Scientist: The target is the CBS domain-containing protein from Bacillota, and both chains are numbered sequentially as shown.
Target: MPPVRKVLDLTLPLEACPAVRAEDTLQEAVAVLRAGTGRGQTALLVVDEAGQPVGILTLELVLHAFEPDFVETSTWKLPVFWSTFFDDKCREQVRRKVRDVMQPLETVAALEARDPLPKALHAMASSGLPLLPVVRDGRVIGVLRINELIEAIGKAIG
Starting nanobody: QVQLAETGGGLVQPGGARTLSCAASESVSSFFTTGWYRQAPGKPRELVAEIFRLGATYYGDSLKGRFTISRDNAANTVNLQMNNLAPEDTALYYCNAKDFRDGDEYDYWGQGTQVTVSS

The predicted pose of the binder on its target:
């Protein structure tokens, strides 16, 4: 991909990133995710009460929160009323706090603002995360989303 | 009881611009979402724009980037800037606010303000 660009060139500033608070419920997080699904939104930034980034909440993490507790391949063969079970699970899970479902930011490899884009591509592919935090001088300044990276690739190949 | 009051409607020429404003009886920044919907005669109510408590904005698909939602905390309003208006934008425009308390969703609606784009 010519020319080589930096992570900063595609970084979404924190105020532009869809976000929820760590103390919000999954119900609130799902509402934000639903509003953005038609526009390629696959994850939320999680912030504390001071607005500082503390985690990432992906569609995958949300879906896992609603997964049956006994999900094994063999359990799908049991005579279970799955539609009723799903509804009951949803009622149970909607009040969980985002902090209890999110991936904590300290467990996520951050990108440096000056990193080359190929490094970001590798990091995103290796982690399987749809966004990664971007740091400068020890502070999170924004995120790089898979959406912006795919858009940059699309423009480069014309 | 939350009260929402829309202003700024009226008759406008094609290609014109207009700003709708929604005043709330409580702080607009405390709602989970605030937004604008519209309903043309004989059509279902549709989302125009919404803004989430933490600032994310989303727009209805048919608006082609002509509309902008913003929140003015000092004036305690949620505003809809509408540009390049066309006859198909003629509708009753409603302010909406949503909140969550103890897992229950609360929806609040204004009375609506009419925007009419002359043919």
């Amino acid at each position: 991909m010519p020319p080589v660009r930096k992570v900063l060139d595609l970084t979404l500033p924190l105020e532009a990133c869809p976000a929820v608070r760590a103390e919000d419920t999954l119900q609130e997080a799902v509402a934000v995710l639903r509003a953005g699904t038609g526009r390629g939104q696959t994850a939320l930034l999680v912030v504390d009460e001071a607005g500082q980034p503390v985690g990432i909440l992906t569609l995958e993490l949300v879906l896992h929160a609603f997964e049956p507790d006994f999900v094994e391949t063999s359990t799908w063969k049991l005579p279970v009323f799955w539609s009723t079970f799903f509804d009951d699970k949803c009622r149970e899970q909607v009040r969980r706090k985002v902090r209890d479902v999110m991936q904590p930011l300290e467990t996520v490899a951050a990108l440096e603002a000056r990193d080359p884009l190929p490094k970001a591509l590798h990091a995103m592919a290796s982690s399987g995360l749809p966004l990664l935090p971007v740091v400068r001088d020890g502070r999170v300044i924004g995120v790089l989303r898979i959406n912006e990276l795919i858009e940059a690739i699309g423009k480069a190949i014309g | 009881q939350v009260q929402l009051a829309e202003t700024g409607g009226g008759l406008v020429q094609p290609g014109g611009a207009r700003t709708l404003s929604c005043a709330a009886s409580e702080s607009v920044s405390s709602f989970f979402t605030t937004g604008w919907y519209r309903q043309a005669p004989g059509k279902p109510r549709e989302l125009v724009a919404e803004i989430f408590r933490l600032g994310a904005t989303y727009y209805g698909d048919s608006l082609k980037g002509r509309f902008t939602i913003s929140r003015d905390n000092a004036a305690n309003t949620v505003n809809l800037q509408m540009n390049n208006l066309a006859p198909e934008d003629t509708a009753l425009y409603y302010c909406n606010a949503k909140d969550f308390r103890d897992g229950d969703e609360y929806d609040y609606w204004g009375q609506g303000t009419q925007v009419t784009v002359s043919s």
Every effect discussed here is computed, by comparing how a structure prediction model scores the interfaces, and neither structures nor outcomes are measured. The first candidate combines leucine 54 to tyrosine, tyrosine 58 to asparagine, both in CDR2, and aspartate 102 to threonine in CDR3. How does it compare with the starting design, our first reference?

Colleague: It is expected to be a much weaker binder. In the reference, Leu54 lies against the target's Ala19, Val20 and Arg21, Tyr58 covers Ala35, Gly36 and Arg39 and hydrogen-bonds to Gln41, and the backbone of Asp102 hydrogen-bonds to Arg95. None of the replacements is placed reliably. Asparagine probably covers too little nonpolar surface at 58, but the three effects can't be separated. The reference stands.

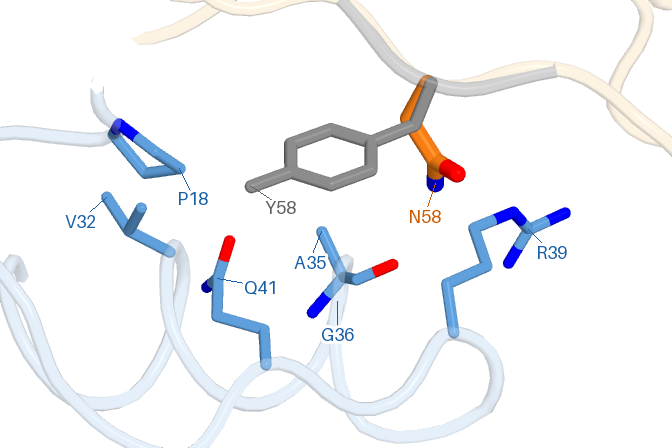
Binder tyrosine 58 to asparagine, old side chain gray and new one orange, laid onto the earlier pose beside target residues (blue) including Ala35, Gly36, Arg39 and Gln41. Dashes in these pictures mark polar contacts in a single prediction; the text follows the consensus of the predictions, so the two can differ.

Scientist: Next, phenylalanine 32 to isoleucine in CDR1, alanine 56 to methionine in CDR2 and glycine 103 to aspartate in CDR3?

Colleague: This candidate is expected to hurt badly. Phe32 sits on the target's Glu28, Ala31 and Val32, Ala56 rests on Pro18, and the backbone of Gly103 hydrogen-bonds to Gln27. The model offers no trustworthy position for any of the new residues. One plausible factor is that aspartate 103 brings negative charge close to Glu28, though no single substitution can be blamed. The reference is unchanged.

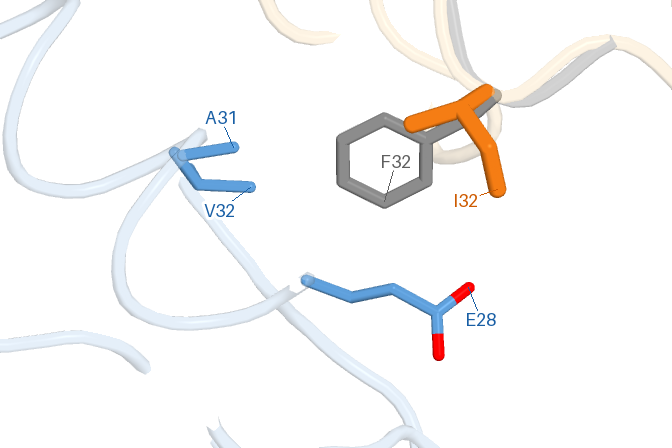
Binder phenylalanine 32 to isoleucine, laid onto the earlier pose, with the target's Glu28, Ala31 and Val32.

Scientist: What about phenylalanine 52 to leucine and alanine 56 to valine in CDR2, together with phenylalanine 100 to leucine in CDR3?

Colleague: Affinity is expected to fall sharply. Phe52 covers the target's Ala31, Val32 and Ala35, while Phe100 lies over Gln27 and Glu28 and Ala56 meets Pro18. With the three substitutions together, those contacts can't be assigned with any certainty. Leucine at 52 is nonpolar but has no aromatic ring, which may leave that surface less well covered. The blame stays shared, and the reference stays put.

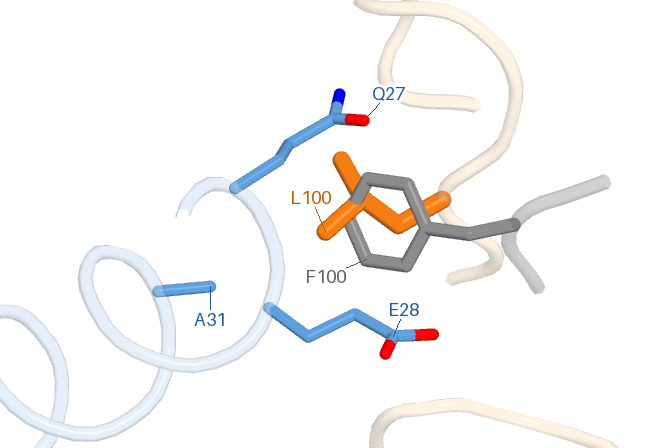
Binder phenylalanine 100 to leucine near the target's Gln27, Glu28 and Ala31.

Scientist: Then phenylalanine 32 to tryptophan, with glycine 103 to phenylalanine?

Colleague: A far weaker binder is expected. In the reference Phe32 meets Glu28, Ala31 and Val32 of the target, and Gly103 offers its backbone to Gln27. Neither bulky newcomer gets a dependable placement. Both are much larger than what they replace, so crowding is a reasonable guess, but the pair doesn't show which one matters. We keep the reference.

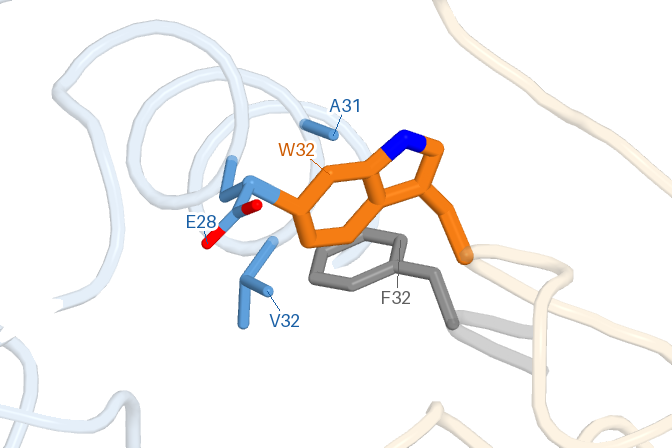
Binder phenylalanine 32 to tryptophan beside the target's Glu28, Ala31 and Val32.

Scientist: And phenylalanine 32 to tyrosine with leucine 54 to aspartate?

Colleague: That pair is expected to reduce affinity severely. Tyr32 would have to replace Phe32 on Glu28, Ala31 and Val32, and Asp54 would have to replace Leu54 on Ala19, Val20 and Arg21. The model commits to neither. A charged side chain is likely a poor match for nonpolar Ala19 and Val20, even with Arg21 nearby, though tyrosine may contribute to the loss. The reference remains.

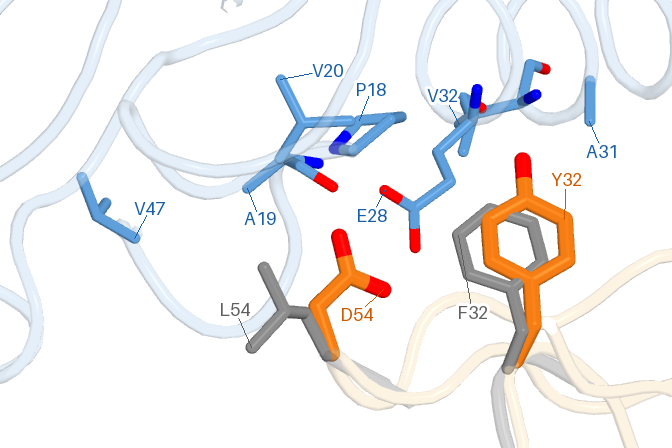
Binder phenylalanine 32 to tyrosine and leucine 54 to aspartate, laid onto the earlier pose, with target residues including Ala19, Val20, Glu28, Ala31 and Val32.

Scientist: Now arginine 53 to tyrosine in CDR2, with phenylalanine 100 to leucine and glycine 103 to tyrosine in CDR3?

Colleague: Little change is expected, so the reference keeps its place. Arg53 forms salt bridges with the target's Asp24 and Glu28 but sits near the like charge of Arg21. Tyr53 gives up those bridges, yet its side chain hydrogen-bonds to Asp24 and to the backbone of Arg21. Leu100 still covers Gln27 and Glu28, and Tyr103 keeps the backbone bond to Gln27 while also touching Arg95. Phe52 loses Ala31. The new polar contacts may offset the lost charge pairing.

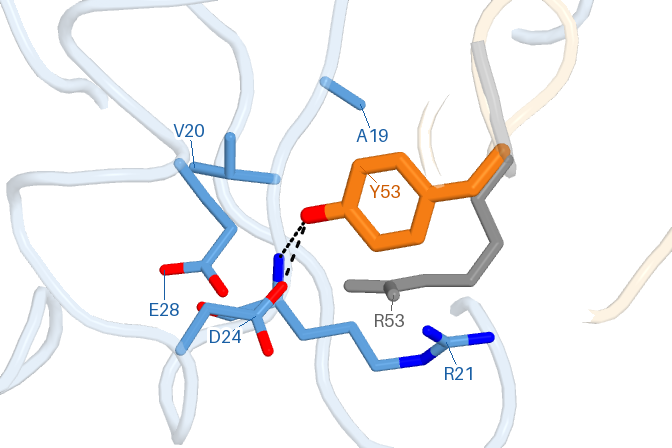
Binder arginine 53 to tyrosine, with target residues including Arg21, Asp24 and Glu28.

Scientist: A single substitution next: alanine 56 to glycine?

Colleague: It is expected to hurt, plainly but less than most of the earlier combinations. Ala56 makes a small contact with the target's Pro18, and with glycine the model no longer supports that contact. Glycine has no side chain to offer the proline, which probably accounts for the loss. Since nothing else changes, the effect belongs to position 56. The reference still has Ala56.

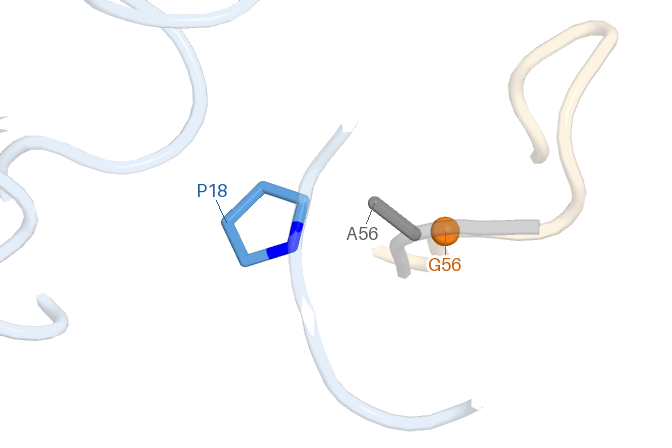
Binder alanine 56 to glycine beside the target's Pro18.

Scientist: At the same position, alanine 56 to phenylalanine?

Colleague: This one is expected to help, so the reference now carries Phe56. Where Ala56 met only Pro18, Phe56 reaches the target's Ala16, Cys17, Pro18, Ala19 and Val32. Leu54 also gains Val47, while Phe52 gives up Ala31 and Ala35 and keeps Val32. The likely reason is that a large nonpolar ring covers far more of this mostly nonpolar patch than a methyl group can.

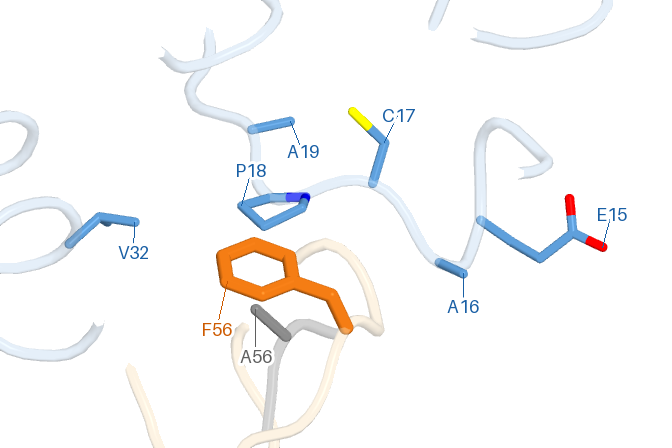
Binder alanine 56 to phenylalanine, with target residues including Ala16, Cys17, Pro18, Ala19 and Val32.

Scientist: From that reference, phenylalanine 52 to valine, phenylalanine 56 to glycine and tyrosine 58 to phenylalanine, all in CDR2?

Colleague: The candidate is expected to be a much weaker binder. Phe52 on Val32, Phe56 on its five target residues and Tyr58 on Ala35, Gly36, Arg39 and Gln41 are all disturbed, and none of their replacements settles credibly. Glycine removes the whole side chain at 56, which probably costs a good deal, but this trio can't apportion the damage. Phe56 stays in the reference.

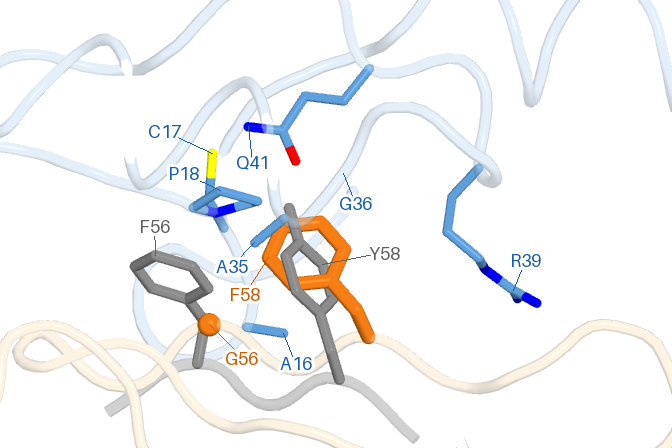
Binder tyrosine 58 to phenylalanine and phenylalanine 56 to glycine, with target residues including Cys17, Pro18, Ala35, Gly36 and Arg39.

Scientist: Tyrosine 58 to phenylalanine on its own, then?

Colleague: Essentially no effect is expected, and the reference keeps Tyr58. Phe58 still covers the target's Ala35, Gly36 and Arg39. Without the hydroxyl it loses the hydrogen bond to Gln41, but it picks up a contact with Pro18. The shared aromatic ring probably does most of the work here, with the lost bond and the added contact roughly cancelling.

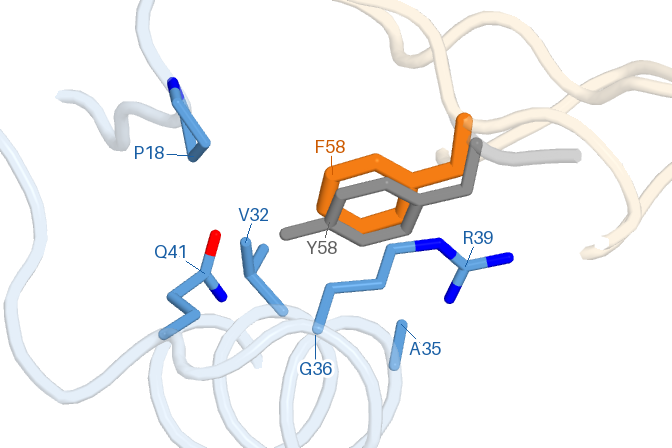
Binder tyrosine 58 to phenylalanine, with target residues including Pro18, Ala35, Gly36, Arg39 and Gln41.

Scientist: What if position 58 becomes proline, alongside phenylalanine 52 to tryptophan?

Colleague: Affinity is expected to drop by a wide margin. The reference has Phe52 against Val32 and Tyr58 across Ala35, Gly36 and Arg39 with its bond to Gln41, and the model can't place either substitute with assurance. Proline lacks the aromatic ring at 58, a likely handicap, but Trp52 could be equally responsible. The reference doesn't move.

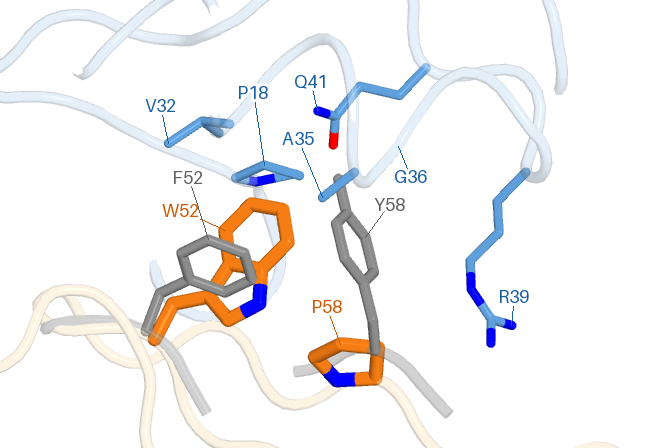
Binder tyrosine 58 to proline and phenylalanine 52 to tryptophan, with target residues including Val32, Ala35, Gly36, Arg39 and Gln41.

Scientist: Tyrosine 59 to aspartate, alone?

Colleague: The two are expected to bind about equally well, so the reference retains Tyr59. Position 59 touches the target through its backbone, which hydrogen-bonds to Arg39 before and after the substitution. Because that bond doesn't involve the side chain, exchanging a large aromatic for a small acid presumably matters little.

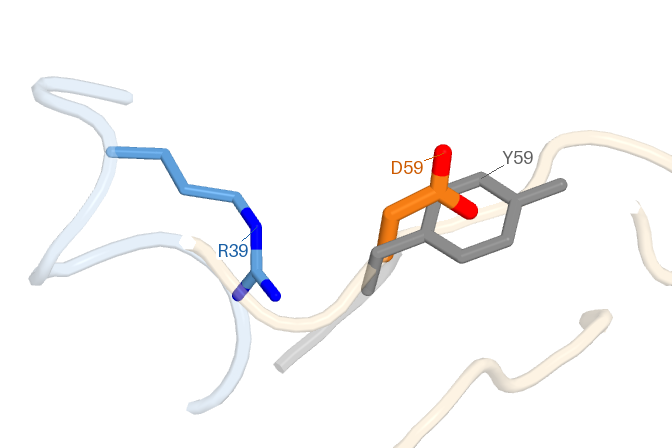
Binder tyrosine 59 to aspartate beside the target's Arg39.

Scientist: Both of those again, tyrosine 58 to phenylalanine and tyrosine 59 to aspartate, now with aspartate 104 to valine in CDR3?

Colleague: Together they are expected to enhance affinity, and all three enter the reference. Phe58 again covers Pro18, Ala35, Gly36 and Arg39, and Asp59 keeps its backbone bond to Arg39. Asp104 has no lasting contact with the target, and Val104 only grazes Gln27. The first two look neutral alone, so valine or the combination may supply the gain, but valine isn't tested by itself and its slight contact hardly explains the result.

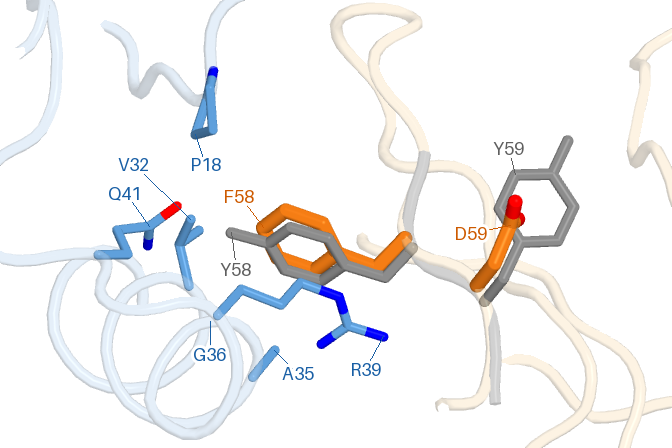
Binder tyrosine 58 to phenylalanine and tyrosine 59 to aspartate, with target residues including Pro18, Ala35, Gly36, Arg39 and Gln41.

Scientist: Back to position 56: phenylalanine 56 to tryptophan?

Colleague: By itself, this is expected to hurt a great deal. Trp56 holds on to Cys17 and Pro18 and its side chain hydrogen-bonds to the backbone of Ala19, but it loses the contacts with Ala16 and Val32 and the nonpolar contact with Ala19. Phe52 regains Ala35, which doesn't make up for it. Tryptophan is probably too large to fit this patch as phenylalanine does. The reference keeps Phe56.

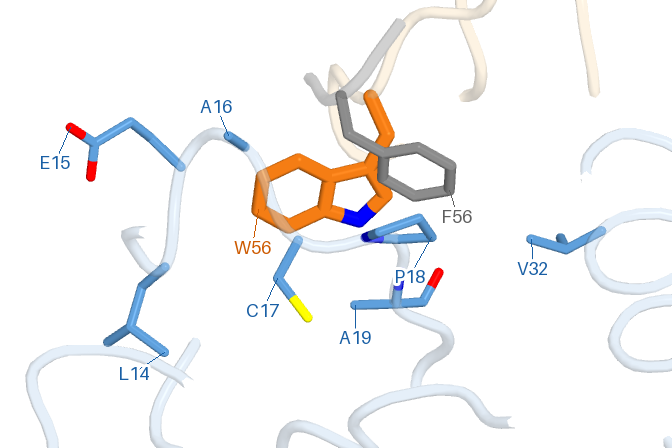
Binder phenylalanine 56 to tryptophan, with target residues including Ala16, Cys17, Pro18, Ala19 and Val32.

Scientist: Phenylalanine 32 to tyrosine, aspartate 102 to isoleucine and glutamate 105 to glutamine?

Colleague: A much weaker binder is expected. Phe32 meets Glu28, Ala31 and Val32, the backbone of Asp102 bonds to Arg95, and Glu105 has no persistent target contact. The predicted positions of all three replacements are unreliable. Tyrosine's added hydroxyl may sit poorly against Ala31 and Val32, but the trio leaves that open. The reference holds.

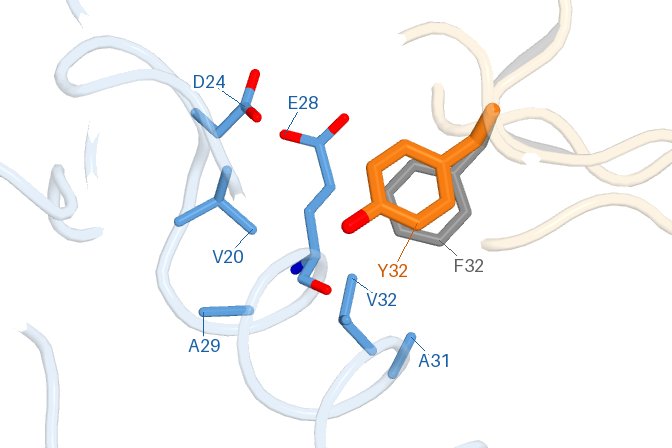
Binder phenylalanine 32 to tyrosine, laid onto the earlier pose, with target residues including Glu28, Ala31 and Val32.

Scientist: And threonine 33 to isoleucine in CDR1 with aspartate 99 to asparagine in CDR3?

Colleague: The pair is expected to help, and both join the reference. Thr33 makes no stable target contact, whereas Ile33 lightly touches Ala31. Position 99 has none before or after. Phe52 gains Ala35, but Phe32 loses Ala31, Leu54 loses Val47 and Phe56 loses Ala16. On balance the contacts don't explain the improvement, and neither substitution is tested separately.

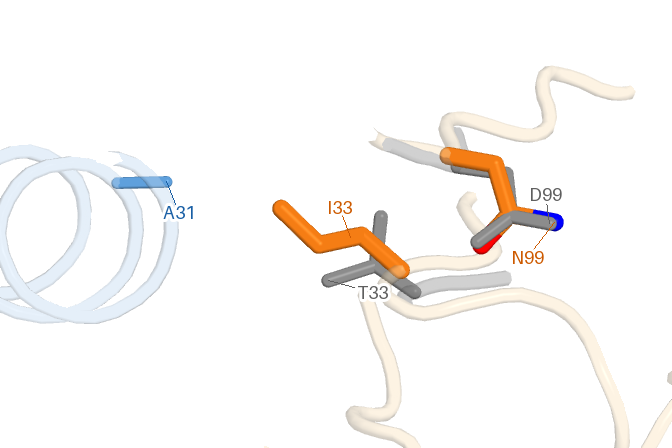
Binder threonine 33 to isoleucine and aspartate 99 to asparagine near the target's Ala31.

Scientist: So which design comes out best?

Colleague: It is this last reference, with Ile33, Phe56, Phe58, Asp59, Asn99 and Val104. It is expected to be a far stronger binder than the starting nanobody.
Final nanobody: QVQLAETGGGLVQPGGARTLSCAASESVSSFFITGWYRQAPGKPRELVAEIFRLGFTFDGDSLKGRFTISRDNAANTVNLQMNNLAPEDTALYYCNAKNFRDGVEYDYWGQGTQVTVSS

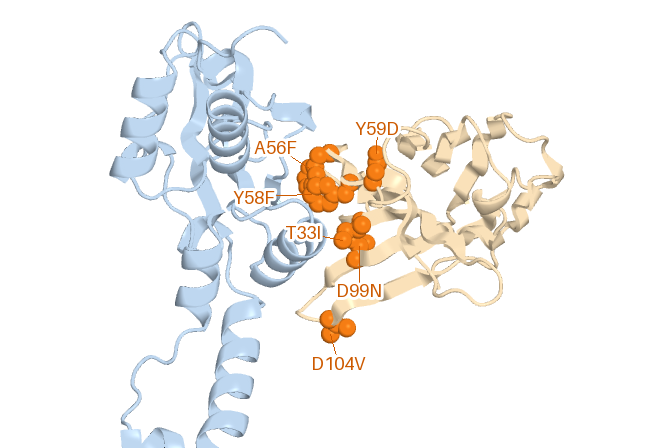
The whole final complex, with the target in pale blue, the binder in pale orange and the side chains that differ from the start as orange spheres.

Scientist: What does this target want from a binder?

Colleague: The predictions favor a mostly nonpolar CDR2 surface with a charged or polar edge. Position 56 is the clearest case: phenylalanine suits Cys17, Pro18, Ala19 and Val32, alanine is weaker, and glycine and tryptophan each hurt alone. Position 58 favors an aromatic ring, tyrosine or phenylalanine, over Ala35, Gly36 and Arg39, while asparagine and proline appear only in failing combinations.

Keeping Phe32, Phe52 and Leu54 is the safer choice. Every candidate that alters them is predicted to do much worse, though always with other substitutions present. At 53, arginine can pair with Asp24 and Glu28, and tyrosine seems tolerated. Phe100 covers Gln27 and Glu28, and leucine may serve there too, since one of its two combinations holds level.

Positions 59 and 103 contribute backbone hydrogen bonds, to Arg39 and Gln27. Aspartate is tolerated at 59. At 103, glycine is the safe choice and tyrosine looks acceptable, while aspartate and phenylalanine occur only in failing combinations. Ile33, Asn99 and Val104 come with predicted gains, but their individual shares are unknown. What to avoid most clearly is an empty or oversized side chain at 56 and, with less certainty, a charge at 54.